Engineer: The target, an HMA domain-containing protein, presents helices rich in arginine and lysine, with glutamates nearby. How can an antibody Fv cover so many charges and make up for the water they lose?

The target sequence is: MKKIKLLIDGMHCASCASNIERSVRKVPGVKEVSVSLMLKKGTVEAEDSVTPEELKKAVLRAGYKASVE

The starting Fv, numbered sequentially along each chain, is: VH: QVQLLESGGKLVKPGGSLRLSCAASGFTFDDDHMIWIRQAPGKGLEWISYISPVKGRAIYADSLMGRFTISRDNAKNSLYLQMNSLRTEDTAVYYCARDGRIRTPGGNIVYTFDHWGQGTLVTVSS VL: DIVMTQSPLSLPVTPGEPASISCRSSQSLLVKDGNSELEWYLQKPGQSPQLLIYLASNRFSGVPDRFSGSGSGTDFTLKISRVEAEDAGVYYCMQDLKHPFTFGGGTKVEIK

Backbone model:
């Protein structure tokens, strides 16, 4: 298990955070995800096999851009 | 128009192998997670596997571990299911589906199995 | 795994009368924005499943307004206000909150 921190660009409302969490939670191997609108950050608890590229793609599918902290 | 078309289902003897295909069109295939679901005759729906747009990232139903492999070829807009060591209880209609993006009137984004193929029948029998 | 339990297993209905189908999850499907990650599907005889309701209560495009979903957390209901002959088939609930995604056992609606 590992924790991955994301910096998320473009969030401006509570539904933005939920949309991102929903997309990231669908990634195989993701156990927990929490996105903070106020901090513009996401914390992902996942299996070691989950890659930053997969997480960034999941954030993009929700309509936002992420980088790994 | 979103279309998903499964193929490759046929009669196979126990212990045999079979590869199913699902041809996708009408959407950006390489952006979406894809799913196989099966339904034994007269039975309910059983999720089998889920594959990310990122190659090699997949999850399987525990009951099928080690016998089935999901894969995708984004250049060909195609999803595959390799089934090995087939058993009579694998007899089912196999559906492919996409985990598609839906925007609600309230601005929420939902991903769910919004489009399913027609199914392909696999019969495992002596 | 999240277990999805549907009732009844079979529901004979006279055309024009209401129908109600229950779905219960072994864990809460509620997320922080107040939605629940629960979908309803209809499989008509000889057809593949089709999406009816997403996020417990939203009708998918093209679904008639006689279909409505309600509930939150662990208890969900699909209602058909006036059943028509074309509504016959098997109804499934599904959760997509956590892998593995799971379906209920199905409710067969038959027209009497």
């Amino acid at each position: 298990m590992k924790k991955i921190k994301l910096l998320i660009d473009g969030m401006h409302c509570a539904s933005c955070a939920s949309n991102i969490e929903r997309s990231v939670r669908k990634v195989p191997g993701v156990k927990e995800v929490s996105v903070s609108l106020m901090l513009k950050k996401g914390t992902v608890e996942a299996e070691d096999s989950v890659t930053p590229e997969e997480l960034k793609k999941a954030v993009l599918r929700a309509g936002y851009k992420a980088s790994v902290e | 128009q979103v279309q998903l078309l499964e193929s490759g289902g046929k009669l196979v003897k126990p212990g045999g192998s079979l590869r199913l295909s699902c041809a996708a069109s009408g959407f950006t295939f390489d952006d979406d997670h894809m799913i196989w679901i099966r339904q034994a005759p007269g039975k309910g729906l059983e999720w089998i596997s889920y594959i990310s747009p990122v190659k090699g990232r997949a999850i399987y139903a525990d009951s099928l571990m080690g016998r089935f492999t999901i894969s995708r070829d984004n250049a060909k807009n195609s999803l595959y299911l390799q089934m090995n060591s087939l058993r009579t209880e694998d007899t089912a209609v196999y559906y492919c589906a996409r985990d598609g993006r839906i925007r609600t009137p309230g601005g929420n984004i939902v991903y769910t199995f919004d489009h399913w193929g027609q199914g392909t029948l696999v019969t495992v029998s002596s | 795994d999240i277990v999805m339990t549907q009732s009844p297993l079979s529901l004979p209905v006279t055309p024009g009368e209401p129908a109600s189908i229950s779905c219960r999850s072994s864990q809460s499907l509620l997320v922080k924005d107040g939605n629940s990650e629960l979908e309803w599907y209809l499989q008509k005889p000889g057809q593949s499943p089709q999406l009816l309701i997403y996020l417990a209560s939203n009708r998918f495009s093209g679904v008639p307004d006689r279909f409505s979903g309600s509930g939150s957390g662990t208890d969900f209901t699909l209602k058909i206000s006036r059943v028509e002959a074309e509504d016959a088939g098997v109804y499934y609930c599904m959760q997509d909150l956590k892998h593995p995604f799971t379906f209920g056992g199905g409710t067969k609606v038959e027209i009497k």

Analyst: It begins by pairing charges: heavy-chain Asp99 and light-chain Asp96 with target Lys26, light-chain Glu37 with target Arg22, and heavy-chain Arg57 with target Glu54. All structures and binding outcomes here are computational estimates, not measurements.

Engineer: Take heavy-chain Tyr111Trp with light-chain Phe101Gln. Both original residues touch target Lys26, and the tyrosine also contacts Arg61.

Analyst: Predicted affinity is far lower than for the start, our first baseline. No reliable binding geometry emerges, leaving the cause unclear.

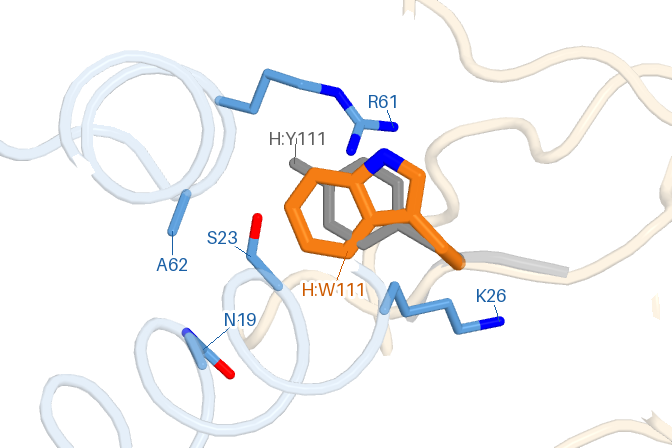
Heavy-chain Tyr111Trp overlaid on the earlier pose, old side chain gray and new orange, with target Lys26 and Arg61 blue. Dashes in these pictures mark polar contacts in a single prediction; the text goes by what most predictions agree on, which may be fewer bonds.

Engineer: And heavy-chain Tyr111Trp with light-chain Leu97Trp, where leucine rests against target Arg25?

Analyst: Computed binding goes up, making this the baseline. Heavy-chain Trp111 lies against target Arg22, Ser23, Arg61 and Ala62, while light-chain Trp97 keeps the Arg25 contact. Broad rings plausibly suit these long, flat-tipped arginines. This also casts suspicion on light-chain Phe101Gln in the previous candidate.

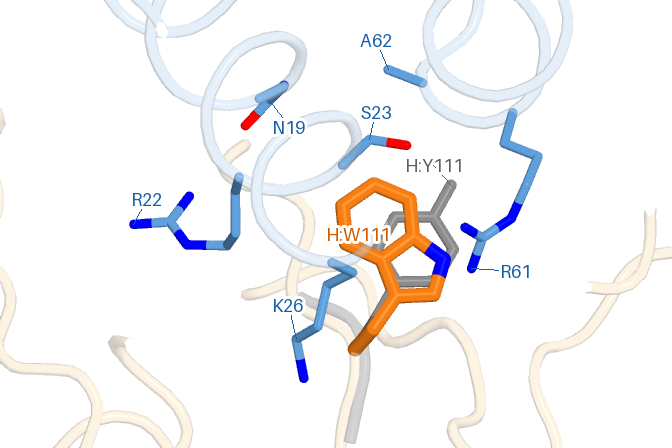
Heavy-chain Tyr111Trp among target Arg22, Ser23, Arg61 and Ala62.

Engineer: What about heavy-chain Arg57Tyr with light-chain Asp33Asn and Trp97Tyr? The arginine pairs with target Glu54, the aspartate with Arg22, and the tryptophan covers Arg25.

Analyst: They are predicted to destabilize the complex greatly. The Fv has no dependable placement, though removing salt bridges may contribute.

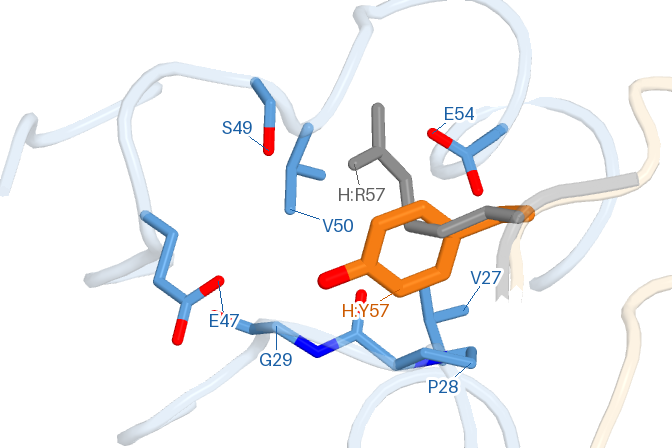
Heavy-chain Arg57Tyr overlaid on the earlier pose, near target Pro28 and Glu54.

Engineer: Consider heavy-chain Tyr50Phe and light-chain Asp33Leu. The tyrosine touches target Pro28, the aspartate Ser18 and Arg22.

Analyst: Computed binding goes down. Phenylalanine stays against target Pro28, while leucine shifts to Ala14 and Ser15, perhaps too little compensation for the lost salt bridge.

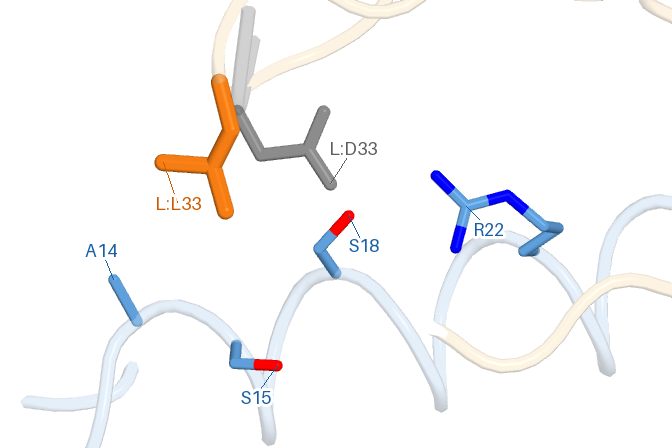
Light-chain Asp33Leu with target Ala14, Ser15, Ser18 and Arg22.

Engineer: And heavy-chain Asp99Val with Asn108Arg? The aspartate pairs with target Lys26; the asparagine grazes the helix around target Asn19 and Arg22.

Analyst: Predicted affinity is much lower, with no trustworthy arrangement. Removing an acid and adding a cation probably suits this basic patch poorly.

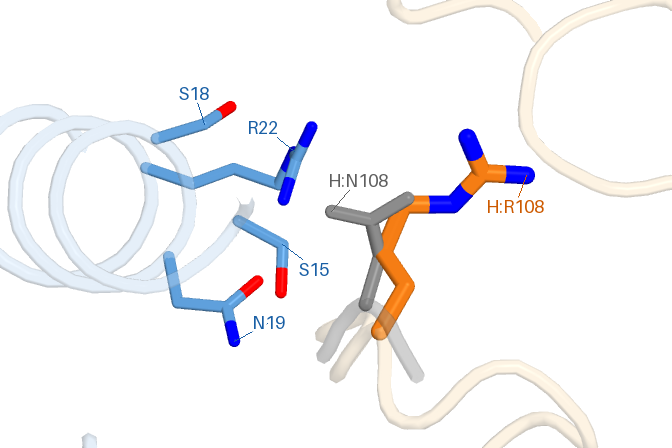
Heavy-chain Asn108Arg near target Asn19 and Arg22.

Engineer: How about light-chain Val31Glu and Asp33Phe? Valine skims target Arg22, while aspartate pairs with it and touches Ser18.

Analyst: The pair is predicted to stabilize the complex and joins the baseline. Glutamate hydrogen-bonds to target Ser18, despite sitting near the like-charged Glu21. Phenylalanine covers target Ala14, Ala17 and Ser18. Burying those alanines may repay the lost salt bridge, but neither substitution can be credited alone.

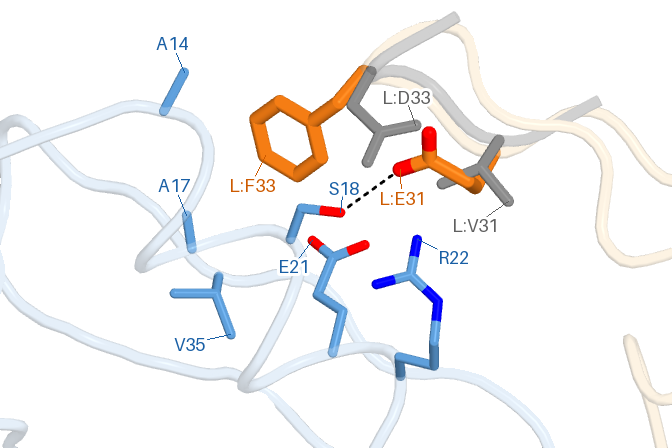
Light-chain Asp33Phe and Val31Glu beside target Ala14, Ala17, Ser18 and Glu21.

Engineer: Now heavy-chain Arg57Asp and Ile109Leu with light-chain Leu55Arg. The arginine pairs with target Glu54, the isoleucine's backbone bonds to Asn19 and Arg22, and the leucine brushes Arg22.

Analyst: Computed binding goes down sharply, and placement is uncertain. Repulsion is plausible, with aspartate near target Glu54 and arginine near target Arg22.

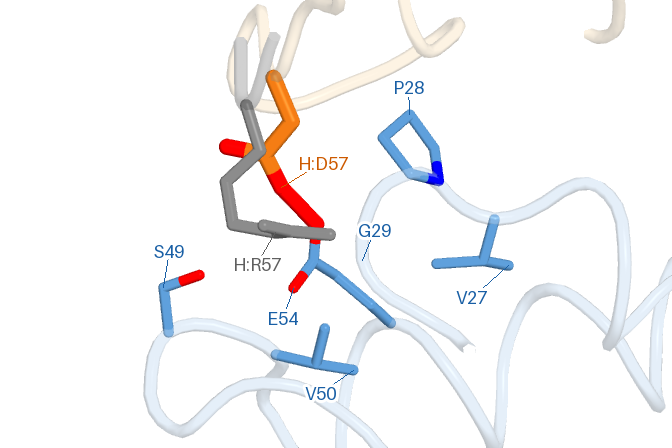
Heavy-chain Arg57Asp near target Ser49 and Glu54.

Engineer: What of light-chain Trp97Gln and His99Tyr? Tryptophan covers target Arg25, and histidine bonds to the backbone of target Lys26.

Analyst: Predicted affinity is far lower. Tyrosine preserves that bond, but glutamine makes no lasting contact, suggesting that covering target Arg25 matters.

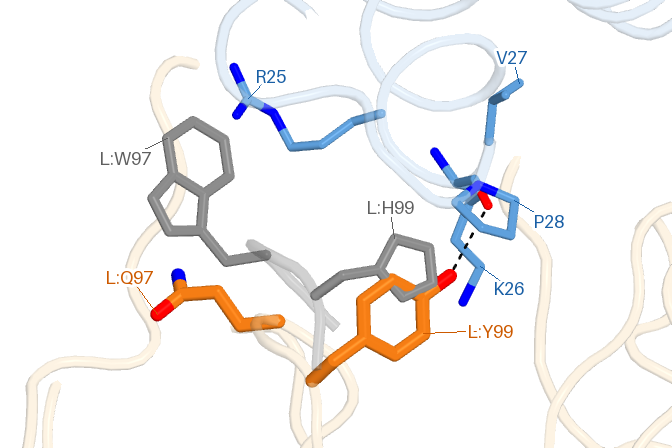
Light-chain His99Tyr and Trp97Gln with target Arg25 and Lys26.

Engineer: And heavy-chain Tyr50His with light-chain Lys98Ile? Tyrosine meets target Pro28; lysine pairs with target Glu32.

Analyst: This candidate is predicted to destabilize the complex. Histidine retains the proline contact, but isoleucine finds no steady partner. Losing the salt bridge and hydrogen bonds elsewhere may explain it.

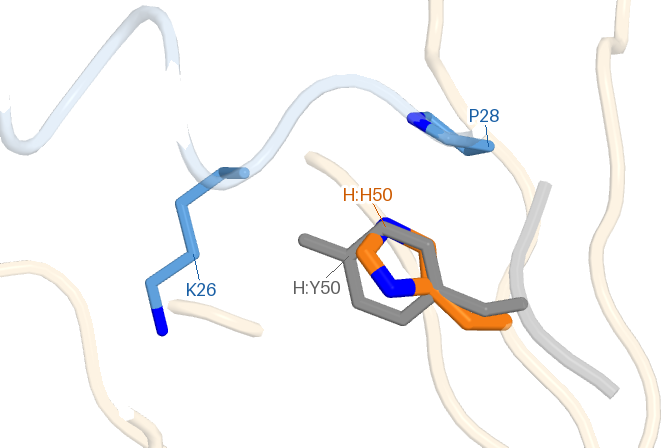
Heavy-chain Tyr50His beside target Lys26 and Pro28.

Engineer: Take heavy-chain Arg57Asn and light-chain Trp97Glu. The arginine spans target Pro28, Ser49, Val50 and Glu54; the tryptophan lies on Arg25.

Analyst: Computed binding goes down steeply. Asparagine still hydrogen-bonds to target Glu54 and the Pro28 backbone, but glutamate hardly reaches Arg25. An opposite charge seems a poor replacement for the ring.

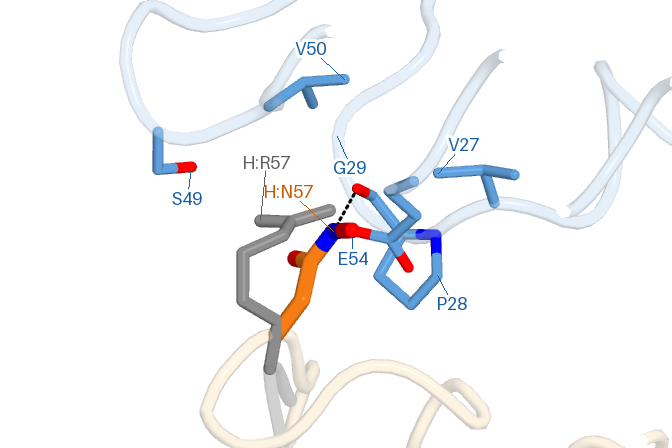
Heavy-chain Arg57Asn with target Pro28 and Glu54.

Engineer: What about heavy-chain Tyr50Phe and Asp99Ile, whose original residues meet target Pro28 and Lys26, respectively?

Analyst: Predicted affinity is much lower. Both replacements still touch those partners, but isoleucine cannot form a salt bridge. Burying the lysine with less charge compensation is probably costly.

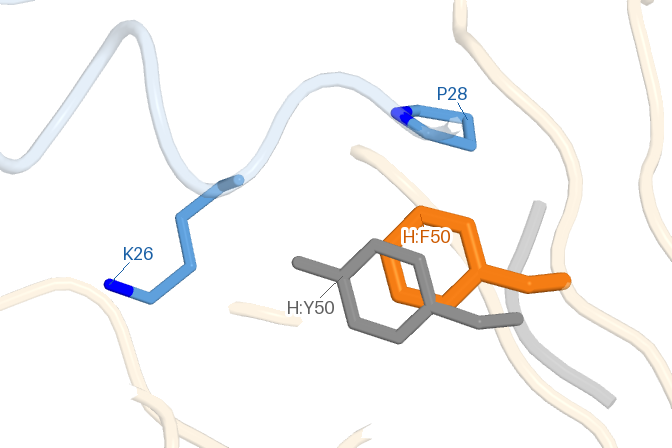
Heavy-chain Tyr50Phe near target Lys26 and Pro28.

Engineer: Consider heavy-chain Asp30Trp, Val54Phe and Arg57Leu. Aspartate grazes target Lys57, valine touches target Glu54 and Lys57, and arginine pairs with that glutamate.

Analyst: Computed binding goes down. Tryptophan finds no stable contact, and phenylalanine keeps valine's partners. Leucine retains much of arginine's packing without its polar bonds, a possible source of the loss.

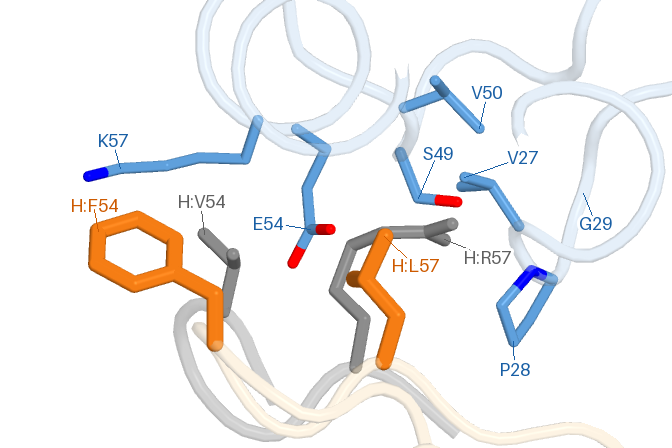
Heavy-chain Arg57Leu and Val54Phe with target Pro28, Glu54 and Lys57.

Engineer: And heavy-chain His33Tyr with light-chain Phe33Leu and Lys98Asp? Histidine contacts target Lys26, Pro28 and Arg61, phenylalanine covers the target alanines, and lysine pairs with target Glu32.

Analyst: They are predicted to destabilize the complex severely. Without a credible structure the cause is uncertain, though aspartate could repel target Glu32.

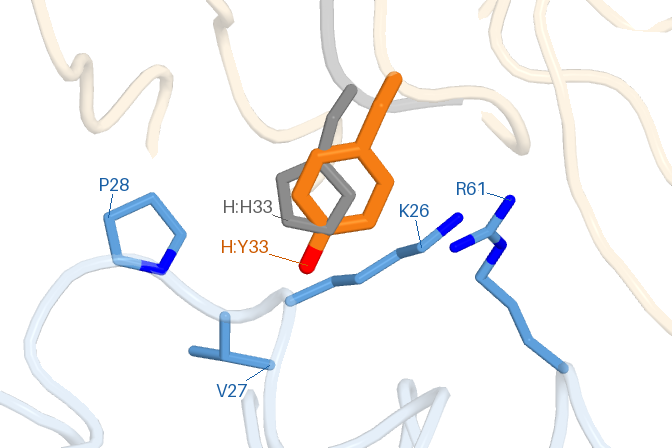
Heavy-chain His33Tyr among target Lys26, Pro28 and Arg61.

Engineer: How does heavy-chain Arg57Asn fare with Trp111Gln? Arginine pairs with target Glu54; tryptophan sits among target Arg22, Ser23, Lys26, Arg61 and Ala62.

Analyst: Predicted affinity is about the same, so the baseline stays. Asparagine again bonds to target Pro28 and Glu54, while glutamine bonds to target Ser23 and the Arg61 backbone. Polar bonds may offset lost packing. This also implicates light-chain Trp97Glu in the earlier asparagine candidate.

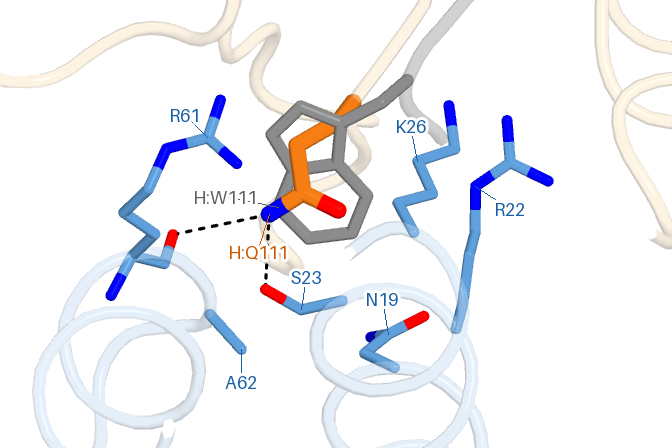
Heavy-chain Trp111Gln with target Ser23, Lys26 and Arg61.

Engineer: Now heavy-chain Asn108Arg with light-chain Glu37Asp and Phe101Val. Asparagine skims target Arg22, glutamate pairs with it, and phenylalanine touches target Lys26.

Analyst: Computed binding goes down a long way, with no convincing geometry. The shorter side chains might miss their partners, and the added arginine might repel target Arg22.

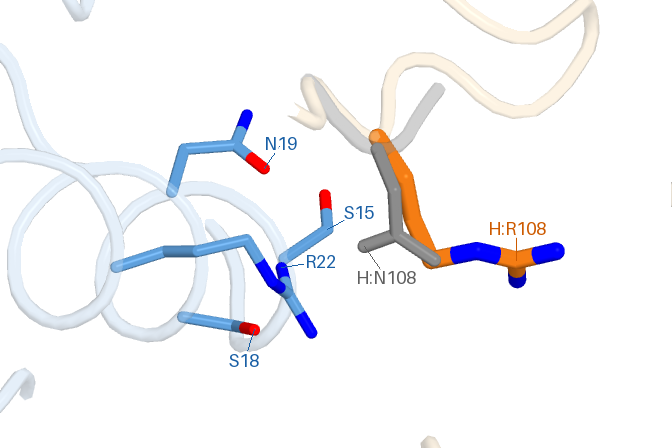
Heavy-chain Asn108Arg beside target Ser18, Asn19 and Arg22.

Engineer: What of heavy-chain Ser52Asn and Arg57Met with light-chain Leu55Phe? Serine and arginine both contact target Pro28 and Glu54; leucine brushes target Arg22.

Analyst: Predicted affinity is lower. Asparagine preserves serine's contacts and phenylalanine settles against target Arg22, but methionine offers only packing. Its missing polar bonds may matter, as may a lost salt bridge from light-chain Lys98.

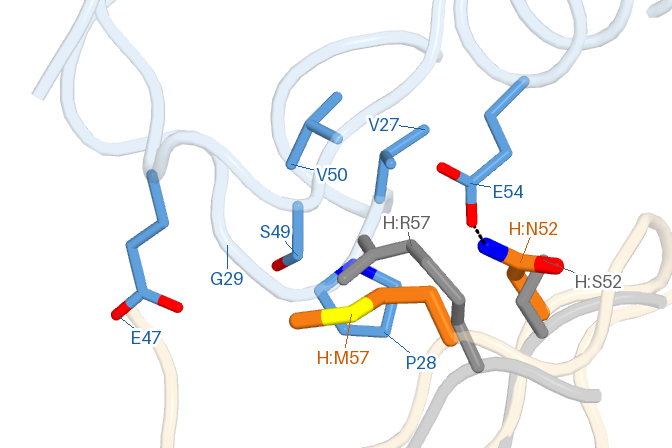
Heavy-chain Arg57Met and Ser52Asn near target Pro28, Ser49 and Glu54.

Engineer: And heavy-chain Arg101Glu, Gly107Leu and Asn108Pro? Arginine grazes target Arg61, glycine's backbone bonds to target Asn19, and asparagine skims the helix there.

Analyst: Computed binding goes up, and all three join the baseline. Direct contacts do not explain it: glutamate and proline touch the target only lightly, and leucine has no consistent partner. Elsewhere, heavy-chain Tyr50, Arg57 and Arg103 gain bonds to the target backbone, while heavy-chain Asp31 and His33 lose bonds to target Arg61. A stiffer loop or reduced positive charge might help.

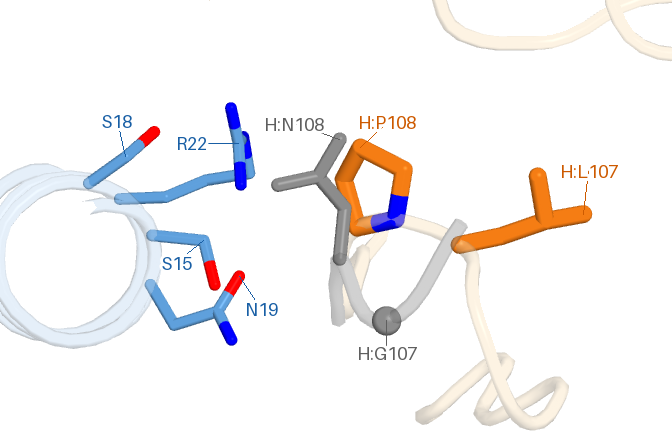
Heavy-chain Asn108Pro and Gly107Leu near target Asn19 and Arg22.

Engineer: Which design leads overall?

Analyst: That one, with predicted affinity far higher than the start's. It carries heavy-chain Arg101Glu, Gly107Leu, Asn108Pro and Tyr111Trp, plus light-chain Val31Glu, Asp33Phe and Leu97Trp.

Its sequence is: VH: QVQLLESGGKLVKPGGSLRLSCAASGFTFDDDHMIWIRQAPGKGLEWISYISPVKGRAIYADSLMGRFTISRDNAKNSLYLQMNSLRTEDTAVYYCARDGEIRTPGLPIVWTFDHWGQGTLVTVSS VL: DIVMTQSPLSLPVTPGEPASISCRSSQSLLEKFGNSELEWYLQKPGQSPQLLIYLASNRFSGVPDRFSGSGSGTDFTLKISRVEAEDAGVYYCMQDWKHPFTFGGGTKVEIK

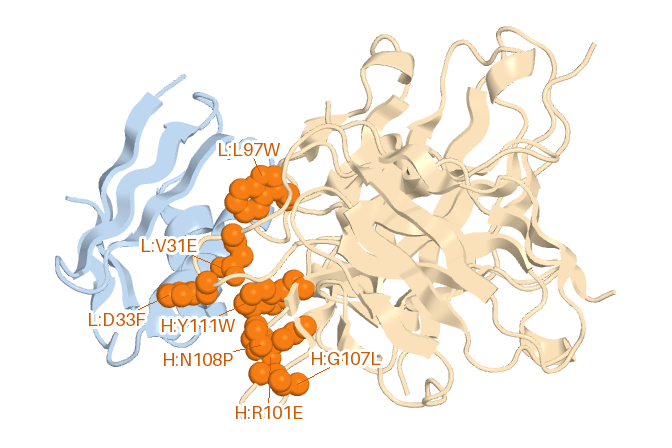
The final complex, target pale blue and binder pale orange, with changed side chains as orange spheres.

Engineer: So what does this target want from a binder?

Analyst: The predictions favor matched charges flanked by rings. Acids at heavy-chain 99 and light-chain 96 meet target Lys26, light-chain Glu37 meets target Arg22 and Arg25, and light-chain Lys32 and Lys98 meet target Glu21 and Glu32. Light-chain Trp97, Phe101 and Phe33 cover target Arg25, Lys26 and the alanine patch, respectively.

Heavy-chain 57 appears to prefer a hydrogen-bond donor that fits between target Pro28 and Glu54, and heavy-chain 111 either broad packing or polar bonds. Arginine and tryptophan serve, and asparagine and glutamine together do comparably.

The predictions discourage hydrophobic residues at heavy-chain 57 or 99, arginine at heavy-chain 108, and replacing light-chain Trp97, Lys98 or Phe101. Because the substitutions come in groups, each of these preferences remains an inference.